User: The target is a cupin domain-containing protein.

Target sequence: MGTLNPCPSRRWAGPSGDAIIAPDGSKVQLVLTDEHGATRCSVVEVTIERGETSRPVRHRTVEEAWYVLSGAGEVWRCPPGIAAVEVSPVPVVSGDALVIPTGWGFQFRACAGSDLRFVCVTMPAWPGMDEAVDLPKGGLGEPTLAPPEANPGVGPQ

Starting binder: SRLSKEEEEERRRGMVALVISKAEATEDEEKLKSYGQLLRRDHGLSAAEVEALVEVSRKQMEEKGKPSKADERAYKALQELLKEAEEEEAQ

Folding the sequences together gives this model.
């Protein structure tokens, strides 16, 4: 006896639900999560509005792969133990891709003329808002985005 | 190339926007020049591809009618980058 007809994953068409504010302050729309059958990764669409600079953070467990959908911006990525000023940001435009290795500091901004939008795959699946650790300094200067608001209806966490 | 013509043009507009944004952020001409060189090296731009950026920059200024100082500085920086790229390819 065995399983004869496993249930296939449903096809999902693009982002769903309202945007979530990530720990770095960017807007995130969920695309593929465990609710869609993704067991080893998450896929999200990230937007940072023109002229904005994200909060510098590092991730505790997650590696990210980005693919730029539209716009232009800069991305600073810094290995652990290296001072922020030692690593220059790199420019990105639509069609570019990059990796944020686990534990690296990162910060990004959209240029003044366009929003920056990209697909982000997290590996493993995004574990929640405590994954990000704030850094005191990044390579793109002062952030312009606020951290996500606490949920007052849930309590201190 | 794996990109459509429309996608390639969007990339060019993005690269020009980055140079303009850098020109807005600094008056240091050496920093602006270095930024253009970084952009070229990161994306492996040929002289022909830099020439396409110069053309995008020129067209955008014409469409504006009254370009900013940053627009003009970005255009000049891209023209200088083109000269460097052409000299390298001629060697």
């Amino acid at each position: 006896m065995g399983t004869l007809n496993p249930c296939p994953s449903r096809r999902w068409a693009g982002p769903s639900g309202d945007a979530i504010i990530a720990p770095d302050g960017s807007k995130v729309q969920l695309v593929l999560t465990d609710e869609h059958g993704a067991t080893r990764c998450s896929v999200v669409e990230v937007t940072i509005e023109r002229g904005e600079t994200s909060r510098p953070v590092r991730h505790r467990t997650v590696e990210e792969a980005w693919y730029v959908l539209s716009g232009a911006g800069e991305v600073w990525r810094c290995p652990p133990g290296i001072a922020a000023v030692e690593v220059s940001p790199v420019p990105v435009v639509s069609g570019d891709a990059l990796v944020i290795p686990t534990g690296w500091g990162f910060q990004f901004r959209a240029c003044a003329g366009s929003d920056l939008r990209f697909v982000c795959v997290t590996m493993p699946a995004w574990p929640g808002m405590d994954e990000a650790v704030d850094l005191p300094k990044g390579g793109l200067g002062e952030p312009t985005l606020a951290p996500p608001e606490a949920n007052p209806g849930v309590g201190p966490q | 190339s794996r990109l459509s013509k429309e996608e390639e043009e969007e990339r060019r507009r993005g690269m020009v926007a980055l140079v303009i944004s850098k020109a807005e952020a600094t008056e240091d001409e050496e920093k602006l020049k270095s930024y253009g060189q970084l952009l070229r090296r990161d994306h492996g731009l040929s002289a022909a591809e830099v020439e396409a950026l110069v053309e995008v920059s020129r067209k955008q200024m014409e469409e504006k009618g009254k370009p900013s100082k940053a627009d003009e500085r970005a255009y000049k920086a891209l023209q200088e980058l083109l000269k460097e790229a052409e000299e390298e390819e001629a060697q």

Expert: Every structure and change in binding described here is computed, not measured.

User: The first round is M15E. Met15, in the binder's first helix, rests against the target's Val93. How would the mutant fare?

Expert: It is predicted to fare far worse than the starting design, which remains the current lead. No reliable binding pose emerges, probably because a charged carboxylate is costly to bury against valine.

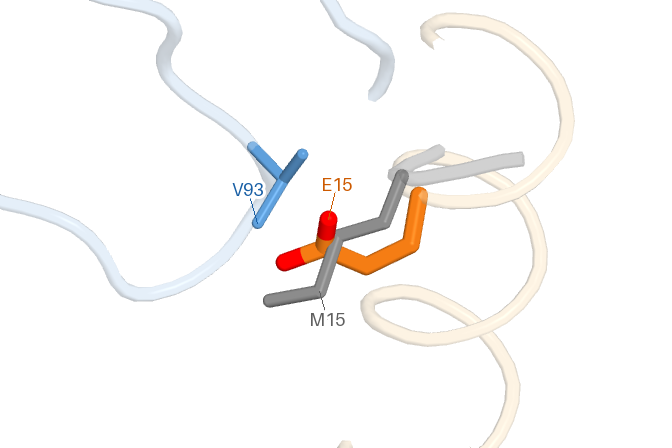
M15E beside the target's Val93, with the old side chain gray, the new one orange and target residues blue. In every panel, a dashed line is a polar contact in that particular model; the description keeps to bonds found in a majority of the models.

User: Leu3, in a binder loop, only grazes the target's Tyr67. Can I order L3M without losing binding?

Expert: Yes, binding is expected to hold steady, so the lead keeps leucine. Methionine brushes the target's Ser94 instead, and the binder's His43 stops packing against the target's Pro91. One flexible, nonpolar side chain seems about as useful as the other.

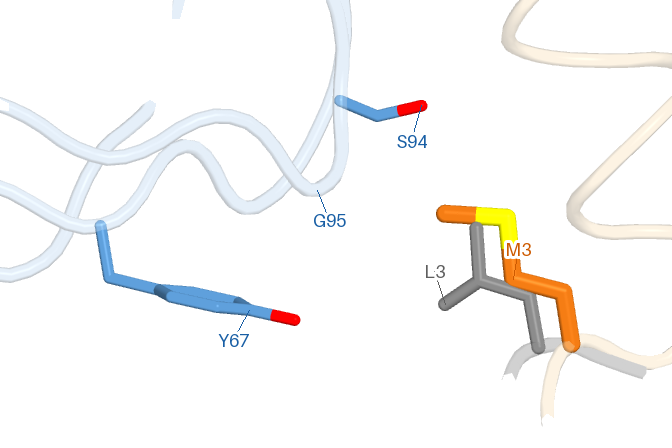
L3M with the target's Tyr67, Ser94 and Gly95.

User: Tyr35, in the binder's second helix, lies against the target's Glu74 and hydrogen-bonds to it. Does Y35S improve complementarity?

Expert: No, predicted binding worsens, and tyrosine stays. Serine makes no lasting contact. It retains a hydroxyl, but presumably lacks the reach that the ring provides.

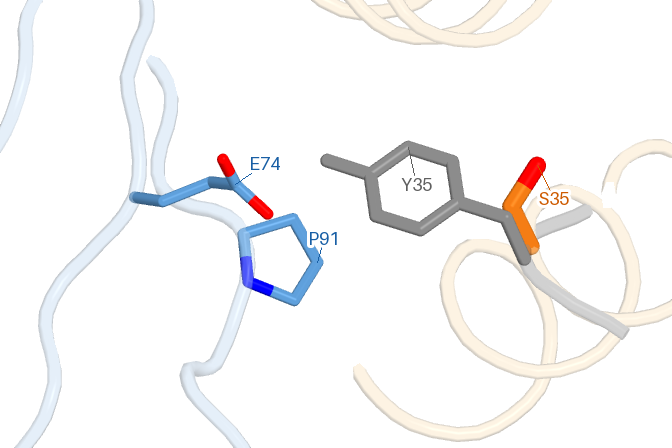
Y35S with the target's Glu74 and Pro91.

User: Arg11, in the binder's first helix, packs against the target's Val93, hydrogen-bonds to its Ser94 backbone and forms a salt bridge with its Asp96. What does R11E do to affinity?

Expert: It sharply reduces predicted affinity and is dropped. The mutant has no dependable pose, plausibly because the salt bridge gives way to repulsion between two acids.

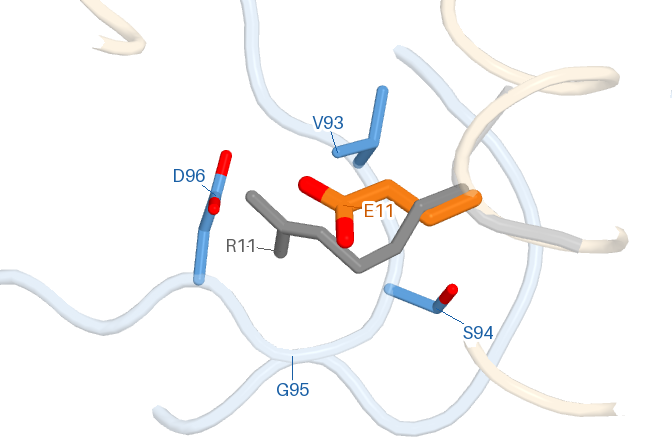
R11E, laid onto the earlier design's pose, with the target's Val93, Ser94, Gly95 and Asp96.

User: Leu39, in the binder's second helix, sits against the target's Pro91. How would L39F compare with the current lead?

Expert: It is predicted to bind worse, so leucine stays. Phenylalanine still meets Pro91, and the contacts don't explain the loss. The ring may be too bulky here.

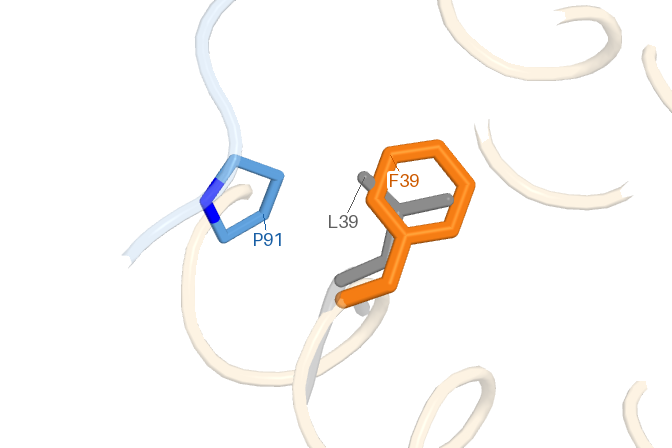
L39F with the target's Pro91.

User: Glu10, in the binder's first helix, lightly touches the target's Ser70, Gly71 and Ser94. Is E10R safe to order?

Expert: No, binding is expected to drop, and glutamate is retained. Arginine skims only Ser94. Such faint contacts explain little, though a positive charge beside the binder's own arginines could be unfavorable.

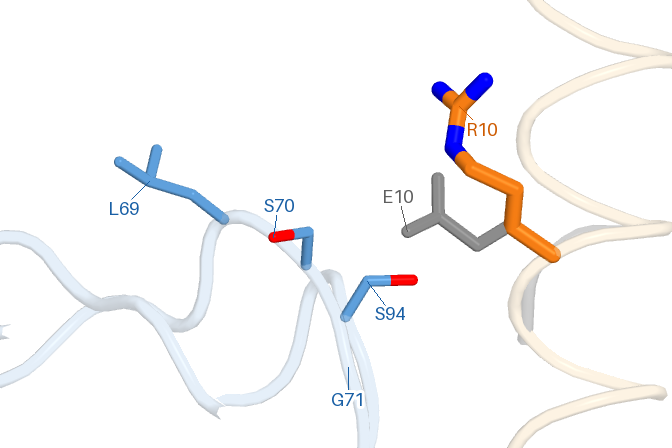
E10R with the target's Leu69, Ser70, Gly71 and Ser94.

User: Asp42, in the binder's second helix, just brushes the target's Val90 and Pro91. Does D42V make a better fit?

Expert: Yes, predicted binding improves, and D42V joins the current lead. Valine settles against Val90. This nonpolar stretch of target strand probably suits a hydrocarbon side chain better than a charge.

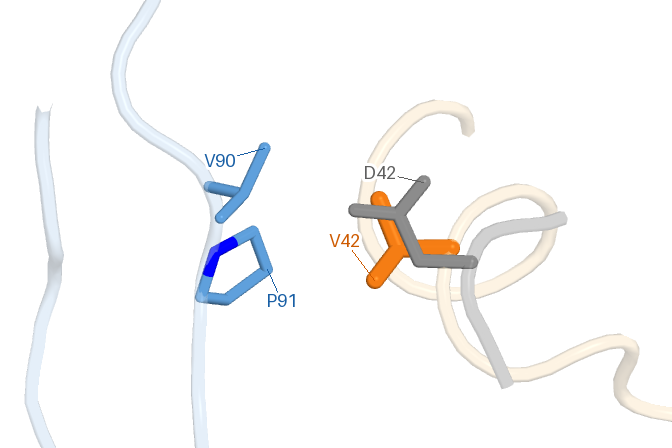
D42V with the target's Val90 and Pro91.

User: Ser21, in the binder's first helix, hydrogen-bonds to the backbone of the target's Ala112. How does S21L affect affinity?

Expert: Predicted affinity falls steeply, so serine stays. No convincing pose is found. Leucine cannot make that hydrogen bond, and may also crowd the target's loop.

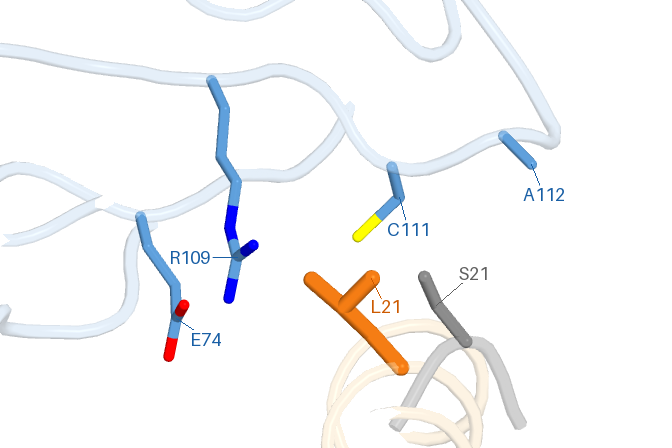
S21L with the target's Glu74, Arg109, Cys111 and Ala112.

User: Back to the binder's Arg11, which engages the target's Val93, Ser94 and Asp96. How would R11F fare?

Expert: It is expected to do far worse than the current lead, which keeps arginine. The placement of the binder becomes uncertain. Phenylalanine brings no negative charge, so losing arginine's polar interactions may be damaging enough without repulsion.

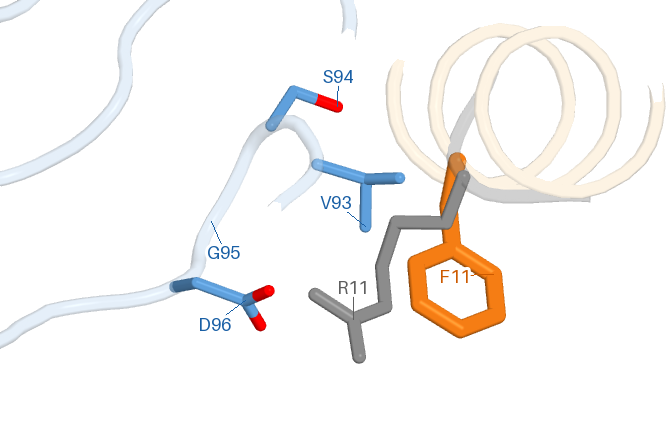
R11F with the target's Val93, Ser94, Gly95 and Asp96.

User: Could I order L39I, changing the binder leucine that rests on the target's Pro91, and keep binding?

Expert: Yes, predicted binding is about the same, though without a gain the lead keeps leucine. Isoleucine also packs against Pro91. Together with L39F, this suggests that a medium aliphatic side chain fits better than a ring.

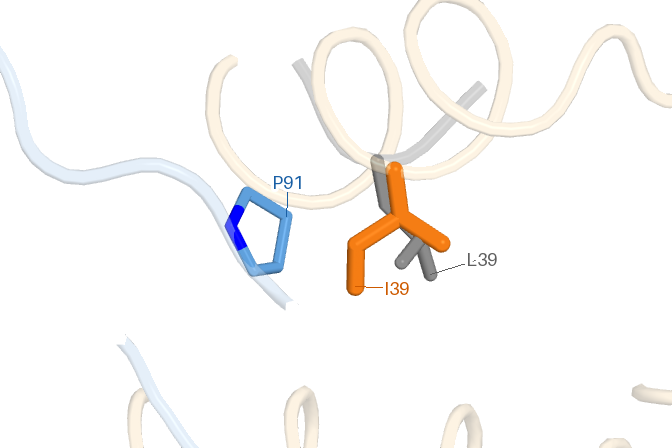
L39I with the target's Pro91.

User: His43, in the binder's second helix, leans on the target's Pro91 and hydrogen-bonds to its Asp96. Does H43V improve complementarity?

Expert: No, predicted binding is far worse, and histidine stays. The mutant lacks a trustworthy pose. Valine is shorter and has no side-chain donor, so it probably cannot serve both partners.

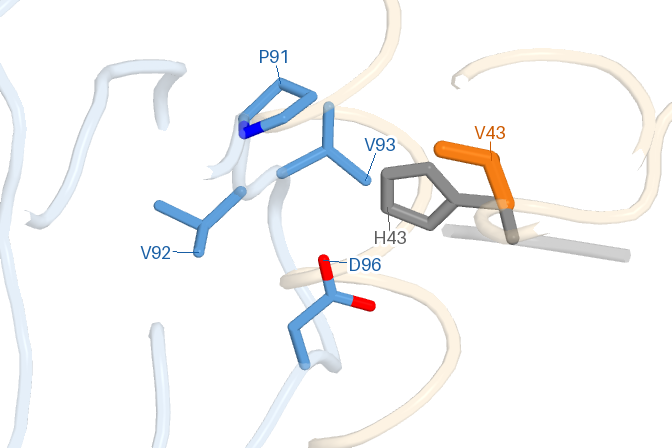
H43V, laid onto the earlier design's pose, with the target's Pro91, Val92, Val93 and Asp96.

User: What does R11Y do to affinity, replacing the binder arginine that reaches the target's Val93, Ser94 and Asp96?

Expert: It greatly reduces predicted affinity and is not kept. Again no reliable pose appears. Tyrosine can donate a hydrogen bond, but that apparently cannot replace a flexible, positively charged side chain.

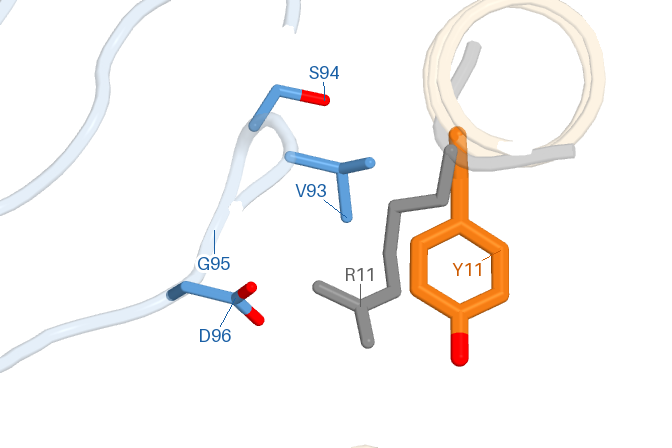
R11Y with the target's Val93, Ser94, Gly95 and Asp96.

User: The binder's Val42 packs against the target's Val90. How would V42A fare against the current lead?

Expert: The prediction is worse, so valine stays. Alanine touches the target's Pro91 in place of Val90. This suggests that valine's advantage involves reaching Val90, beyond simply removing aspartate's charge.

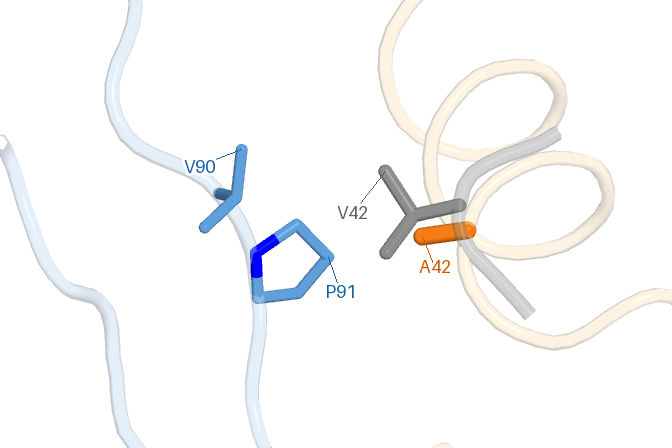
V42A with the target's Val90 and Pro91.

User: Can I order R11T without losing binding, given the binder arginine's contacts with the target's Val93, Ser94 and Asp96?

Expert: No, binding is expected to drop a great deal, and arginine remains. Threonine keeps the Val93 packing and the bond to the Ser94 backbone, and adds another hydrogen bond to Ser94, but loses the salt bridge. None of the replacements tried here can pair a positive charge with Asp96, which points to that interaction as the key one.

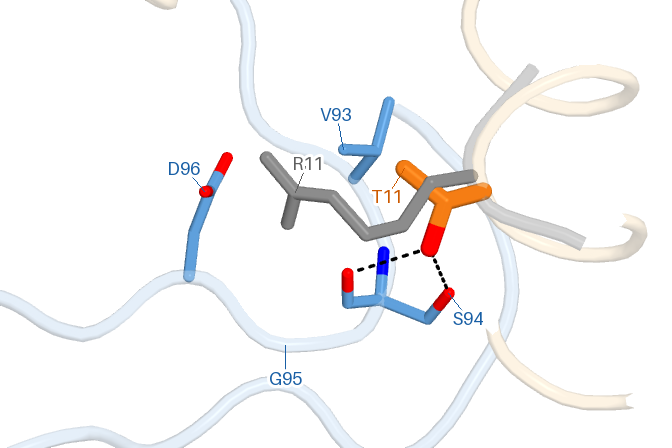
R11T with the target's Val93, Ser94, Gly95 and Asp96.

User: In the current lead, the binder's loop residue Leu3 has no consistent target contact. Does L3F improve the fit?

Expert: Yes, predicted binding improves, and the current lead now carries L3F alongside D42V. Phenylalanine lies against the target's Gly95. Glycine leaves its backbone exposed, and a flat ring may cover it better than leucine or methionine does.

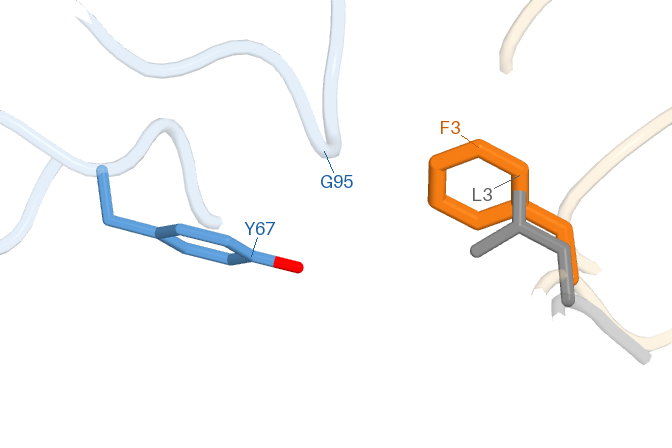
L3F with the target's Tyr67 and Gly95.

User: Ala17, in the binder's first helix, makes glancing contact with the target's Cys111. What does A17S do to affinity?

Expert: It leaves predicted affinity about the same, so alanine stays. Serine also just grazes Cys111, and its hydroxyl apparently finds no partner on the target.

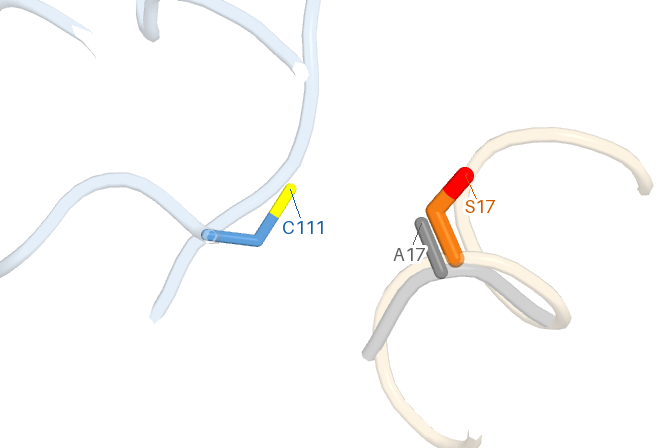
A17S with the target's Cys111.

User: Which design comes out best overall?

Expert: The one carrying D42V and L3F. It is predicted to bind far better than the starting design, and its modelled interface is confident.

Final binder: SRFSKEEEEERRRGMVALVISKAEATEDEEKLKSYGQLLRRVHGLSAAEVEALVEVSRKQMEEKGKPSKADERAYKALQELLKEAEEEEAQ

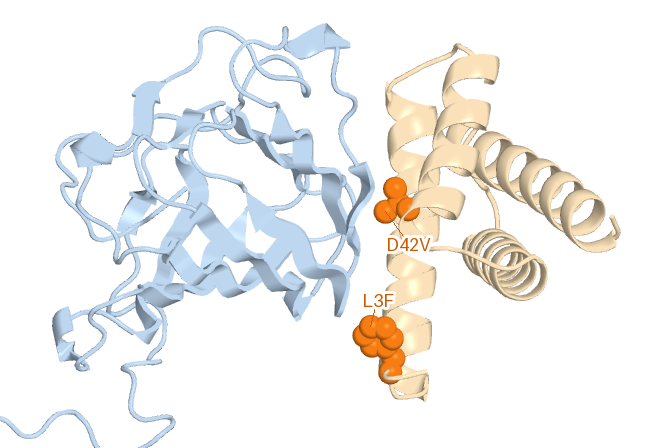
The final complex, with the target pale blue, the binder pale orange and side chains that differ from the start shown as orange spheres.

User: What does this target want from a binder?

Expert: The predictions favor nonpolar cover for the target's Val90, Pro91 and Val93, with precise polar partners around them. On the binder, that means Met15 against Val93, leucine or isoleucine at 39 against Pro91, and Val42 against Val90. The binder's Leu18 and Leu38 also pack against Pro91, though neither was varied.

The target's Asp96 is best served by the binder's Arg11, with its positive charge, and His43, with its hydrogen-bonding ring. The binder's Tyr35 supplies a long-reaching hydroxyl for the target's Glu74, and its Ser21 a small one for the target's Ala112 backbone. In the binder's loop, an aromatic ring at 3 suits the target's Gly95. The neighboring Arg2, also untested, hydrogen-bonds to the target's Tyr67 and Gly95 backbone in the final model. Binder position 17 accepts alanine or serine.

On the binder, the predictions argue against acids at 15 or 42, arginine at 10, extra bulk at 21 or 39, and shorter side chains at 35, 42 or 43. They also strongly disfavor trading Arg11 for an acidic, aromatic or small polar residue.